A tryptophan on one strand of the target lay within a binding site that mixed aromatic side chains with acidic ones. The target was a DUF5067 domain-containing protein from Carnobacterium, and the binder was an 85-residue helical minibinder. All structures and binding effects described here were computed, and none was measured.

Target sequence: MKKESNTIENAFNYDKFYKLNKTVTGETFELQLTGYKVVRDNEALPAVLIYYTFKNNSEEEMSANDTYLDISQASAMPDGDTYISQAYFEYASLTDTDNELIQNADKYVGQSETIDCIDGWKLRNNVNPVNLIFFDENDEVIDTVMIDVEKGLPAGTDHL

Starting binder sequence: SYDFLARKVEQLIVKVKRQLKNAKNREEKEKIVKRAREKLEKILEKAEKEEPDEYRAEFERLVEELEEILEIGENHDPEETARRV

Here is the predicted structure of the unmutated complex.
Amino acid sequence: MKKESNTIENAFNYDKFYKLNKTVTGETFELQLTGYKVVRDNEALPAVLIYYTFKNNSEEEMSANDTYLDISQASAMPDGDTYISQAYFEYASLTDTDNELIQNADKYVGQSETIDCIDGWKLRNNVNPVNLIFFDENDEVIDTVMIDVEKGLPAGTDHL
Amino acid sequence: SYDFLARKVEQLIVKVKRQLKNAKNREEKEKIVKRAREKLEKILEKAEKEEPDEYRAEFERLVEELEEILEIGENHDPEETARRV
Repeated sequence: MKKESNTIENAFNYDKFYKLNKTVTGETFELQLTGYKVVRDNEALPAVLIYYTFKNNSEEEMSANDTYLDISQASAMPDGDTYISQAYFEYASLTDTDNELIQNADKYVGQSETIDCIDGWKLRNNVNPVNLIFFDENDEVIDTVMIDVEKGLPAGTDHL
Repeated sequence: SYDFLARKVEQLIVKVKRQLKNAKNREEKEKIVKRAREKLEKILEKAEKEEPDEYRAEFERLVEELEEILEIGENHDPEETARRV
């Protein structure tokens, strides 16, 4: 049975935008998470795009990519590593709007300025939630946000 | 742990490559390299305090990869840098 990879890939509700309303506040920055969407990366594999607004609260120029986070998703295997990698996107693999947003994460903004951004992460499965773990400059956890990547499934679907 | 530090370096590599590809002039490129080296120095300081584990070899490989990328950024103009990274 060699159809399993295509079946798993098709299990995601691709390109549907889901709203978030969560603010993560550090000492030098603020991130307002605004939504997420599952897309295909350059290899046609599932990735989650996380939409946010970055605000620079420091006295110097800063970019969204100067902040650090870890992202995890439990494996279907009982003892596997839970952390997931950033997804690779080339300009052709995203919409024009999303290409602008991913480039925005690299742009430096001045004190109190904001910029809308995205970042993308490879997905292991469509069953387990994705956890975003946000860190300050001392590598201390300041917040954790859970994203249910199967959120578009019908009500009453049992995944526990 | 070396797993956590390796993840930090891996993400830094992705971000630096993208930033160097998009740098418009030498001043921007120099800032990108300087900031990345400062972040790498902090990571290496934390690694000195870590007990060796199975991820140390991967961490060291990623640091070497990042240092090669930064050397390209230091030694070439923006257009050549974007081509090489």

The binder's first helix ran across the site, with Q11 against target W121, while its second helix supplied further basic side chains. Each trial mutated the parent, meaning the best design up to that point.

## Trial 1: position 18

R to K at position 18 altered a first-helix residue that formed a salt bridge with target D106. The predicted effect was negative. Lysine kept the bridge, but binder F4 lost target Y68 and D139, and binder Q19 no longer rested on D106. Charge alone was apparently insufficient, perhaps because arginine's longer reach held the helix in a better position.

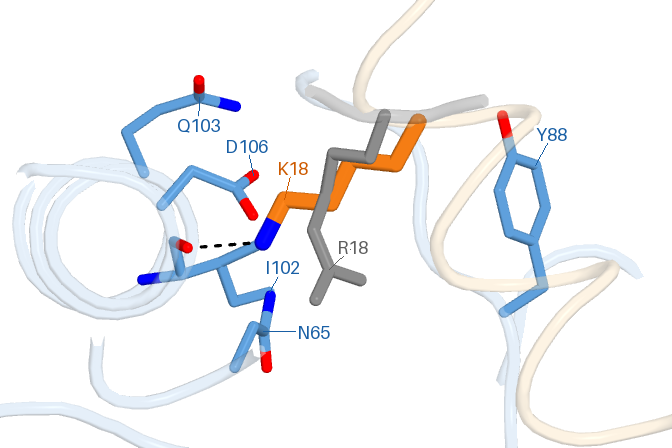
R to K at position 18 is shown near target I102 and D106, with the old side chain gray, the new one orange and target residues blue. Dashes in these pictures mark polar contacts in a single prediction; the text counts only contacts that most of the models share.

## Trial 2: positions 4, 11 and 18

This trial combined F to M at position 4, Q to W at position 11 and R to I at position 18. F4 had lain against target Y68, F135 and D139. Q11 had touched Y68 and W121 and hydrogen-bonded to the L69 backbone, and R18 had paired with D106. Predicted binding was greatly reduced. No reliable placement of the binder emerged, so the cause could not be traced to one mutation.

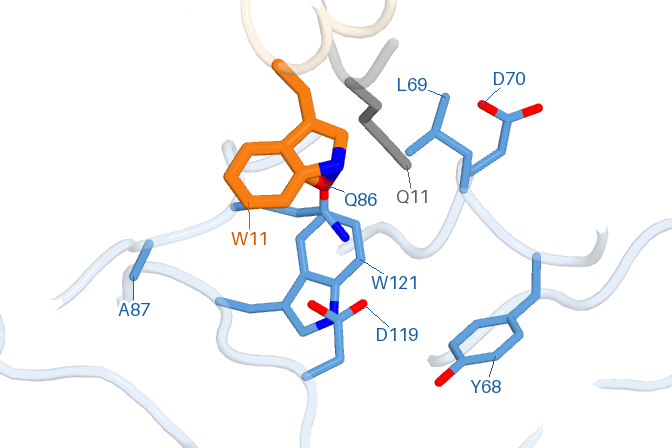
Q to W at position 11 is shown with target Y68, L69 and W121.

## Trial 3: positions 4, 8 and 10

The mutations were F to Y at position 4, K to R at position 8 and E to W at position 10. F4 had occupied the patch around target F135, K8 had touched Y68 and paired with D139, and E10 had only grazed S85. The set was predicted to be severely damaging. The modelled binding mode was too uncertain to show whether the added bulk was responsible.

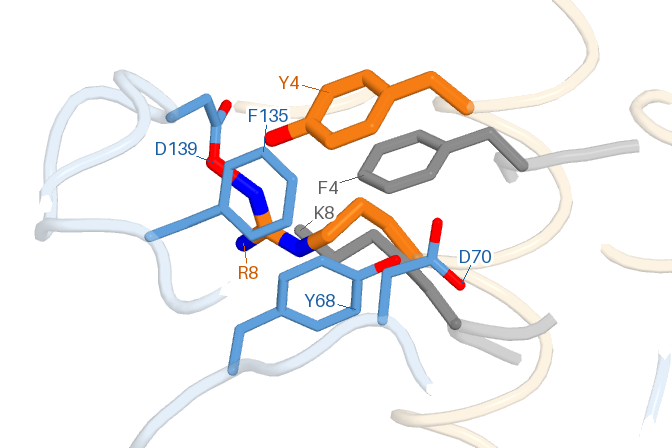
F to Y at position 4 and K to R at position 8 are shown with target Y68, F135 and D139.

## Trial 4: position 15

K to A at position 15 removed a first-helix side chain that lay against target N65 and hydrogen-bonded to the backbone of N65 and T67. The mutation was predicted to be tolerated, though it did not displace the parent. Alanine only brushed N65 and D106, while binder E10 gained a hydrogen bond to target S85. The lysine's bonds probably contributed little net benefit.

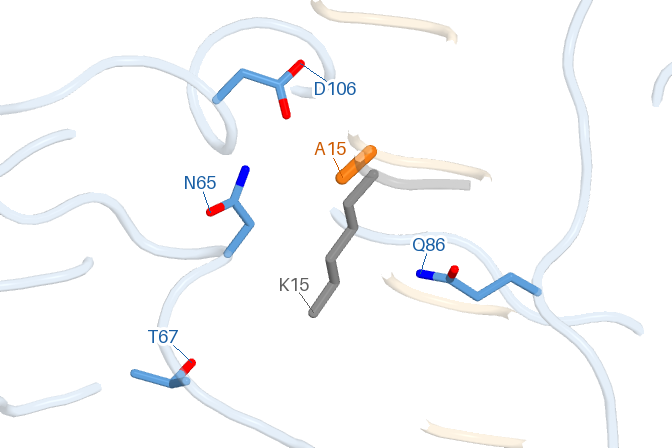
K to A at position 15 is shown with target N65, T67 and D106.

## Trial 5: position 7

R to Y at position 7 replaced a first-helix residue that rested on target Y83 and formed a salt bridge with D70. Predicted binding was reduced. Tyrosine kept Y83 and bonded to the I84 backbone, but the binder shifted. Its R35 and K39 made new polar contacts with target D66, while F4 and Q11 left target Y68. These gains apparently did not repay the lost bridge and packing.

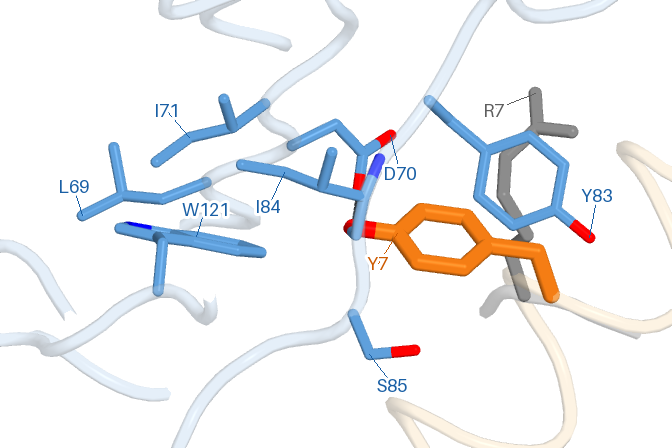
R to Y at position 7 is shown with target D70, Y83 and I84.

## Trial 6: position 15

K to H at position 15 exchanged the lysine that bonded to the backbone of target N65 and T67. The predicted effect was positive, and this design became the parent. Histidine stayed against N65 and hydrogen-bonded to both N65 and Q86. Its compact ring, able to donate and accept hydrogen bonds, probably suited these neutral amides better than a flexible lysine or a short alanine.

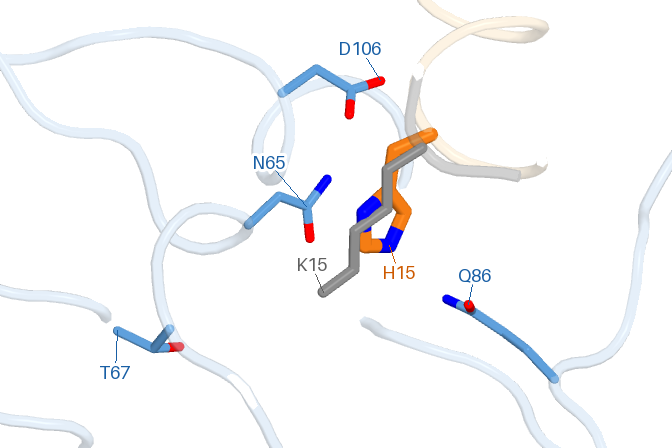
K to H at position 15 is shown with target N65, T67 and Q86.

## Trial 7: position 7

R to S at position 7 shortened the side chain that reached target D70 and Y83. This was predicted to be damaging. Serine hydrogen-bonded to Y68 and D70, and binder Q11 gained contact with target Q86. In this parent, those interactions seemed a poor exchange for the salt bridge and the packing on Y83.

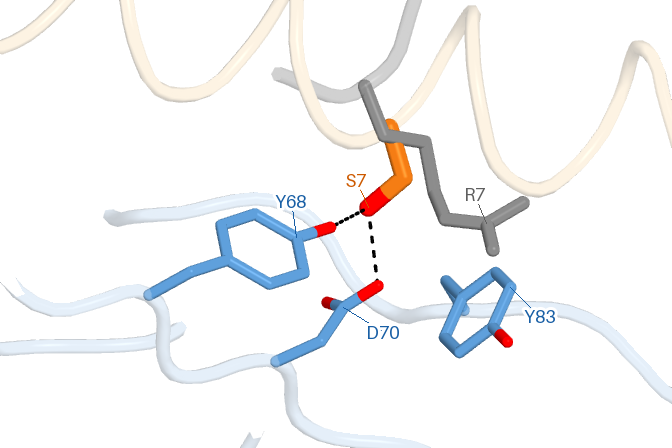
R to S at position 7 is shown with target Y68, D70 and Y83.

## Trial 8: position 46

K to Y at position 46 replaced a second-helix residue paired with target D139. The predicted effect was strongly negative. Tyrosine still touched D139 and hydrogen-bonded to it, but the binder moved. Despite new contacts with target Q86, Y88 and Y108, binder F4 lost Y68 and D139, and R7 no longer lay against D70. The charge pair may have anchored this end of the interface.

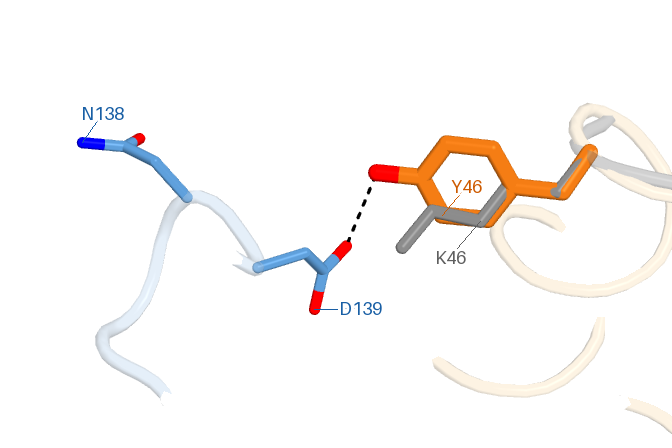
K to Y at position 46 is shown with target N138 and D139, with the old binder laid onto the new pose.

## Trial 9: position 3

D to E at position 3 lengthened a residue near the start of the first helix that had no persistent target contact. Predicted binding was unchanged, and the parent was retained. Glutamate only skimmed target Y83, consistent with a peripheral position where the same charge made little difference.

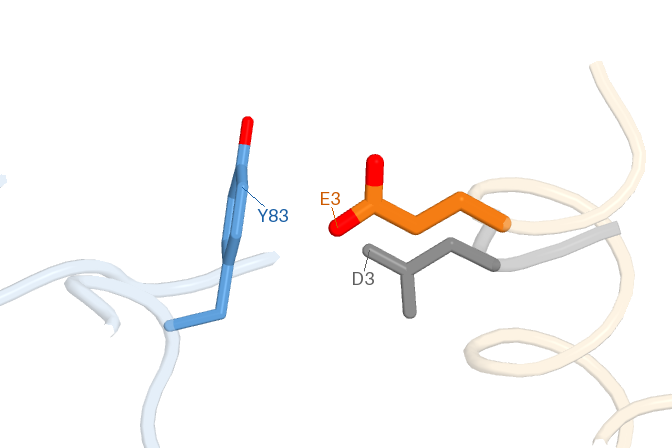
D to E at position 3 is shown with target Y83.

## Trial 10: positions 4, 8 and 18

F to V at position 4, K to F at position 8 and R to P at position 18 were introduced together. F4 had contacted target Y68, F135 and D139, K8 had contacted Y68 and D139, and R18 had touched I102 while pairing with D106. Predicted binding was sharply reduced. In a displaced binder, V4 met target Y83, F8 met Q73 and F135, and P18 made no lasting contact. Binder R7 also lost target D70. Lost charge pairs and proline's tendency to disrupt helices were both plausible causes.

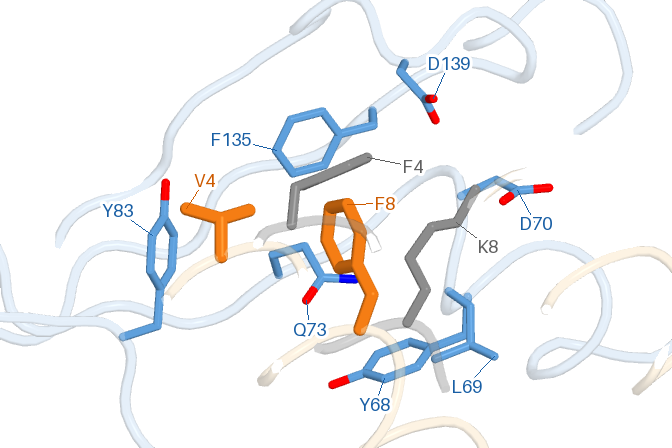
F to V at position 4 and K to F at position 8 are shown with target Y68, Q73, Y83, F135 and D139.

## Trial 11: position 7

R to A at position 7 removed the arginine's reach to target D70 and Y83. The predicted effect was negative. Alanine made only marginal contact with Y68, and binder Q11 lost target W121. Nothing appeared to compensate for the missing arginine.

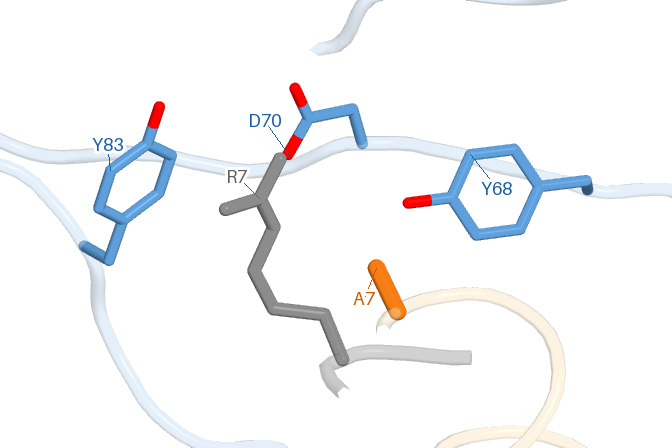
R to A at position 7 is shown with target Y68, D70 and Y83.

## Trial 12: position 4

F to H at position 4 placed a more polar ring where phenylalanine had touched target Y68, F135 and D139. The mutation was predicted to be damaging. Histidine kept Y68 and F135 and hydrogen-bonded to D70, while binder R7 lost its bridge to that aspartate. Histidine may have competed for D70 while suiting the aromatic patch less well.

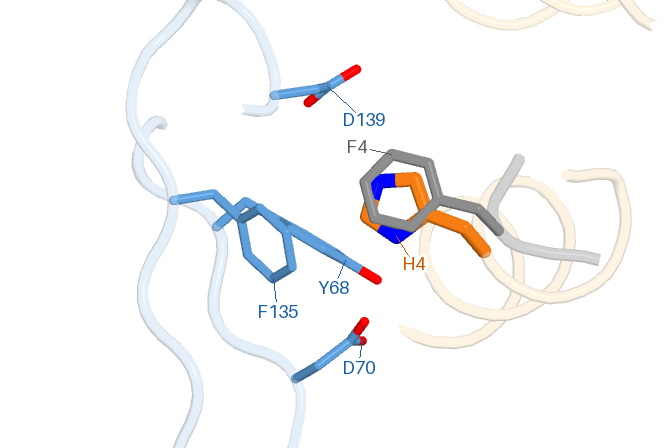
F to H at position 4 is shown with target Y68, D70, F135 and D139.

## Trial 13: position 7

R to L at position 7 substituted a hydrophobic residue for the arginine contacting target D70 and Y83. Predicted binding was greatly reduced. Leucine settled against Y83 and S85. Binder F4 gained target Y83 but lost Y68 and D139, Q11 gained Q86, and K8 lost its bridge to D139. The loss of a further charge pair may explain why leucine fared worse than alanine or serine.

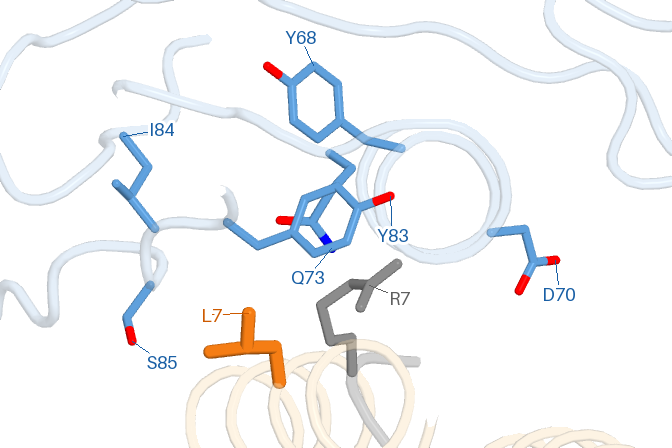
R to L at position 7 is shown with target D70, Y83 and S85.

## Trial 14: positions 8, 35 and 39

This trial made K to M at position 8, R to F at position 35 and K to M at position 39. The original residues had paired with target D139, E61 and D66, respectively, with K8 also touching Y68 and R35 touching Y108. The predicted effect was strongly negative. The binder could not be placed with confidence. Removing so much positive charge opposite an acidic surface was a likely cause, though no mutation was isolated.

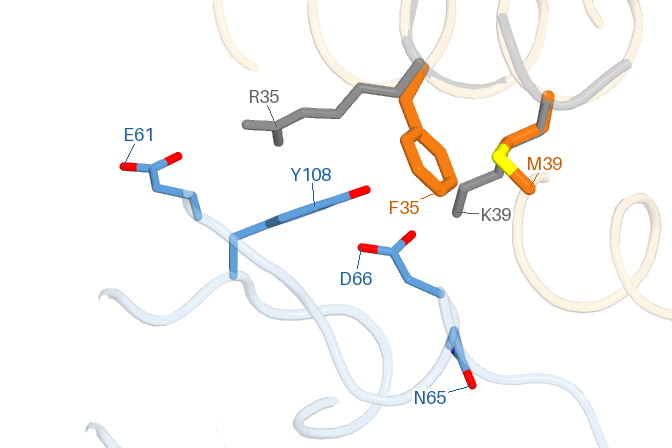
R to F at position 35 and K to M at position 39 are shown with target E61, D66 and Y108, with the variant laid onto the parent's pose.

## Trial 15: positions 7, 18 and 35

R to M at position 7, R to L at position 18 and R to K at position 35 replaced arginines paired with target D70, D106 and E61. They had also touched Y83, I102 and Y108, respectively. The combination was predicted to be highly damaging. M7 kept Y83 and K35 kept Y108, but L18 had no stable partner. The binder shifted, and those bridges disappeared along with the one from its K8 to target D139. Hydrophobic contact apparently could not replace them.

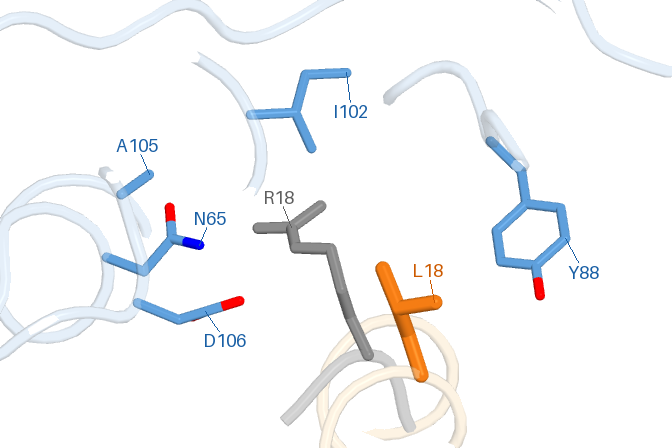
R to L at position 18 is shown with target I102 and D106.

## Trial 16: positions 8, 18 and 35

K to R at position 8, R to K at position 18 and R to H at position 35 changed the partners of target D139, D106 and E61. Predicted binding was reduced. R8 and K18 kept their bridges, although K18 lost target I102. H35 stayed on Y108 as binder K31 took over E61, and binder H15 lost its bond to target Q86. The result echoed the lysine at position 18 in trial 1, but the other mutations may have contributed.

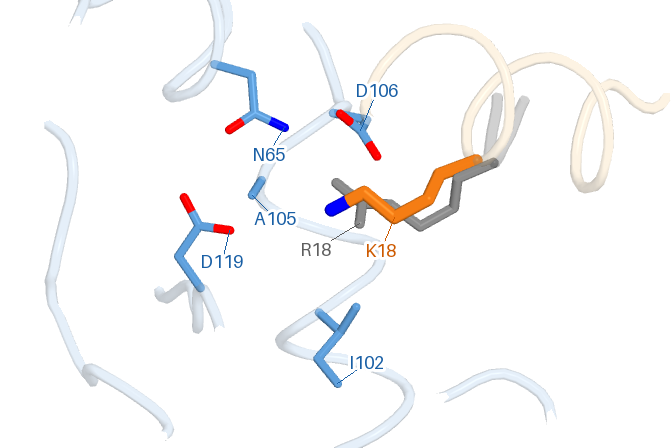
R to K at position 18 is shown with target I102 and D106.

## Trial 17: positions 7, 10 and 58

R to S at position 7 was combined with E to Q at position 10 and E to K at position 58. R7 had contacted target D70 and Y83, E10 had grazed S85, and E58, in the third helix, had no regular target contact. The set was predicted to be advantageous and was carried forward. S7 rested on Y83, while Q10 lay against S85 and Q86 and bonded to the Q86 backbone. K58 remained away from the target. Binder F4, K8 and Q11 left target Y68, as F4 gained Y83, Q11 gained Q86 and Q19 bonded to D106.

Because serine alone had been unfavorable, the gain presumably depended on one or both accompanying mutations. The new loop contacts and a less negative binder were both possible explanations.

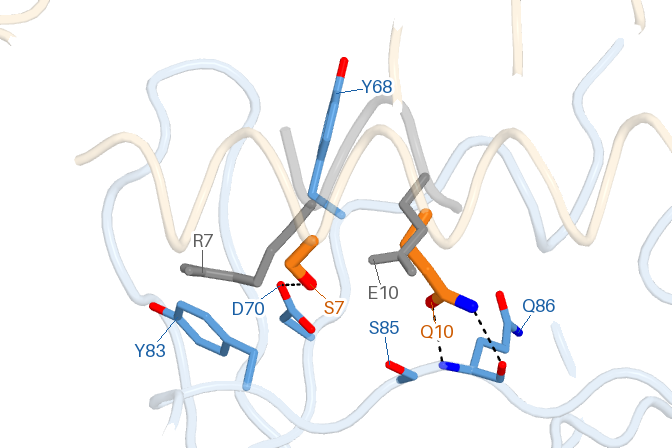
R to S at position 7 and E to Q at position 10 are shown with target D70, Y83, S85 and Q86.

## The resulting design

The design from trial 17 was the best overall, carrying S7, Q10, H15 and K58. Its predicted binding was greatly improved over the start, and its interface was modelled with confidence.

Final binder sequence: SYDFLASKVQQLIVHVKRQLKNAKNREEKEKIVKRAREKLEKILEKAEKEEPDEYRAKFERLVEELEEILEIGENHDPEETARRV

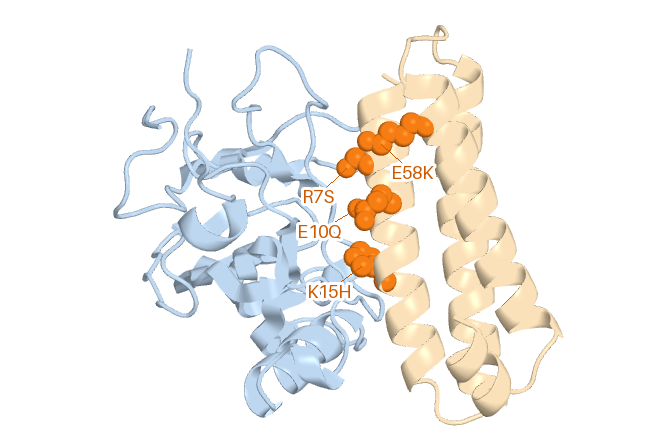
The final complex is shown with the target pale blue, the binder pale orange and side chains that differ from the start as orange spheres.

## What the predictions favored

The predictions favored a first helix with phenylalanine at position 4 against target F135 and histidine at position 15 between N65 and Q86. Glutamines at positions 10 and 11 followed the target's S85–Q86 loop, with Q11 also on W121. Basic residues suited the acidic surroundings, notably arginine at position 18 for D106 and lysine at position 46 for D139. Binder K39 paired with target D66 and R35 lay on Y108, although neither was tested alone.

Position 7 depended on context: arginine beat every single substitution, and serine was favored only alongside Q10 and K58. The predictions argued against a polar ring at position 4, shortening R18, and exchanging salt-bridging residues for hydrophobic or aromatic ones.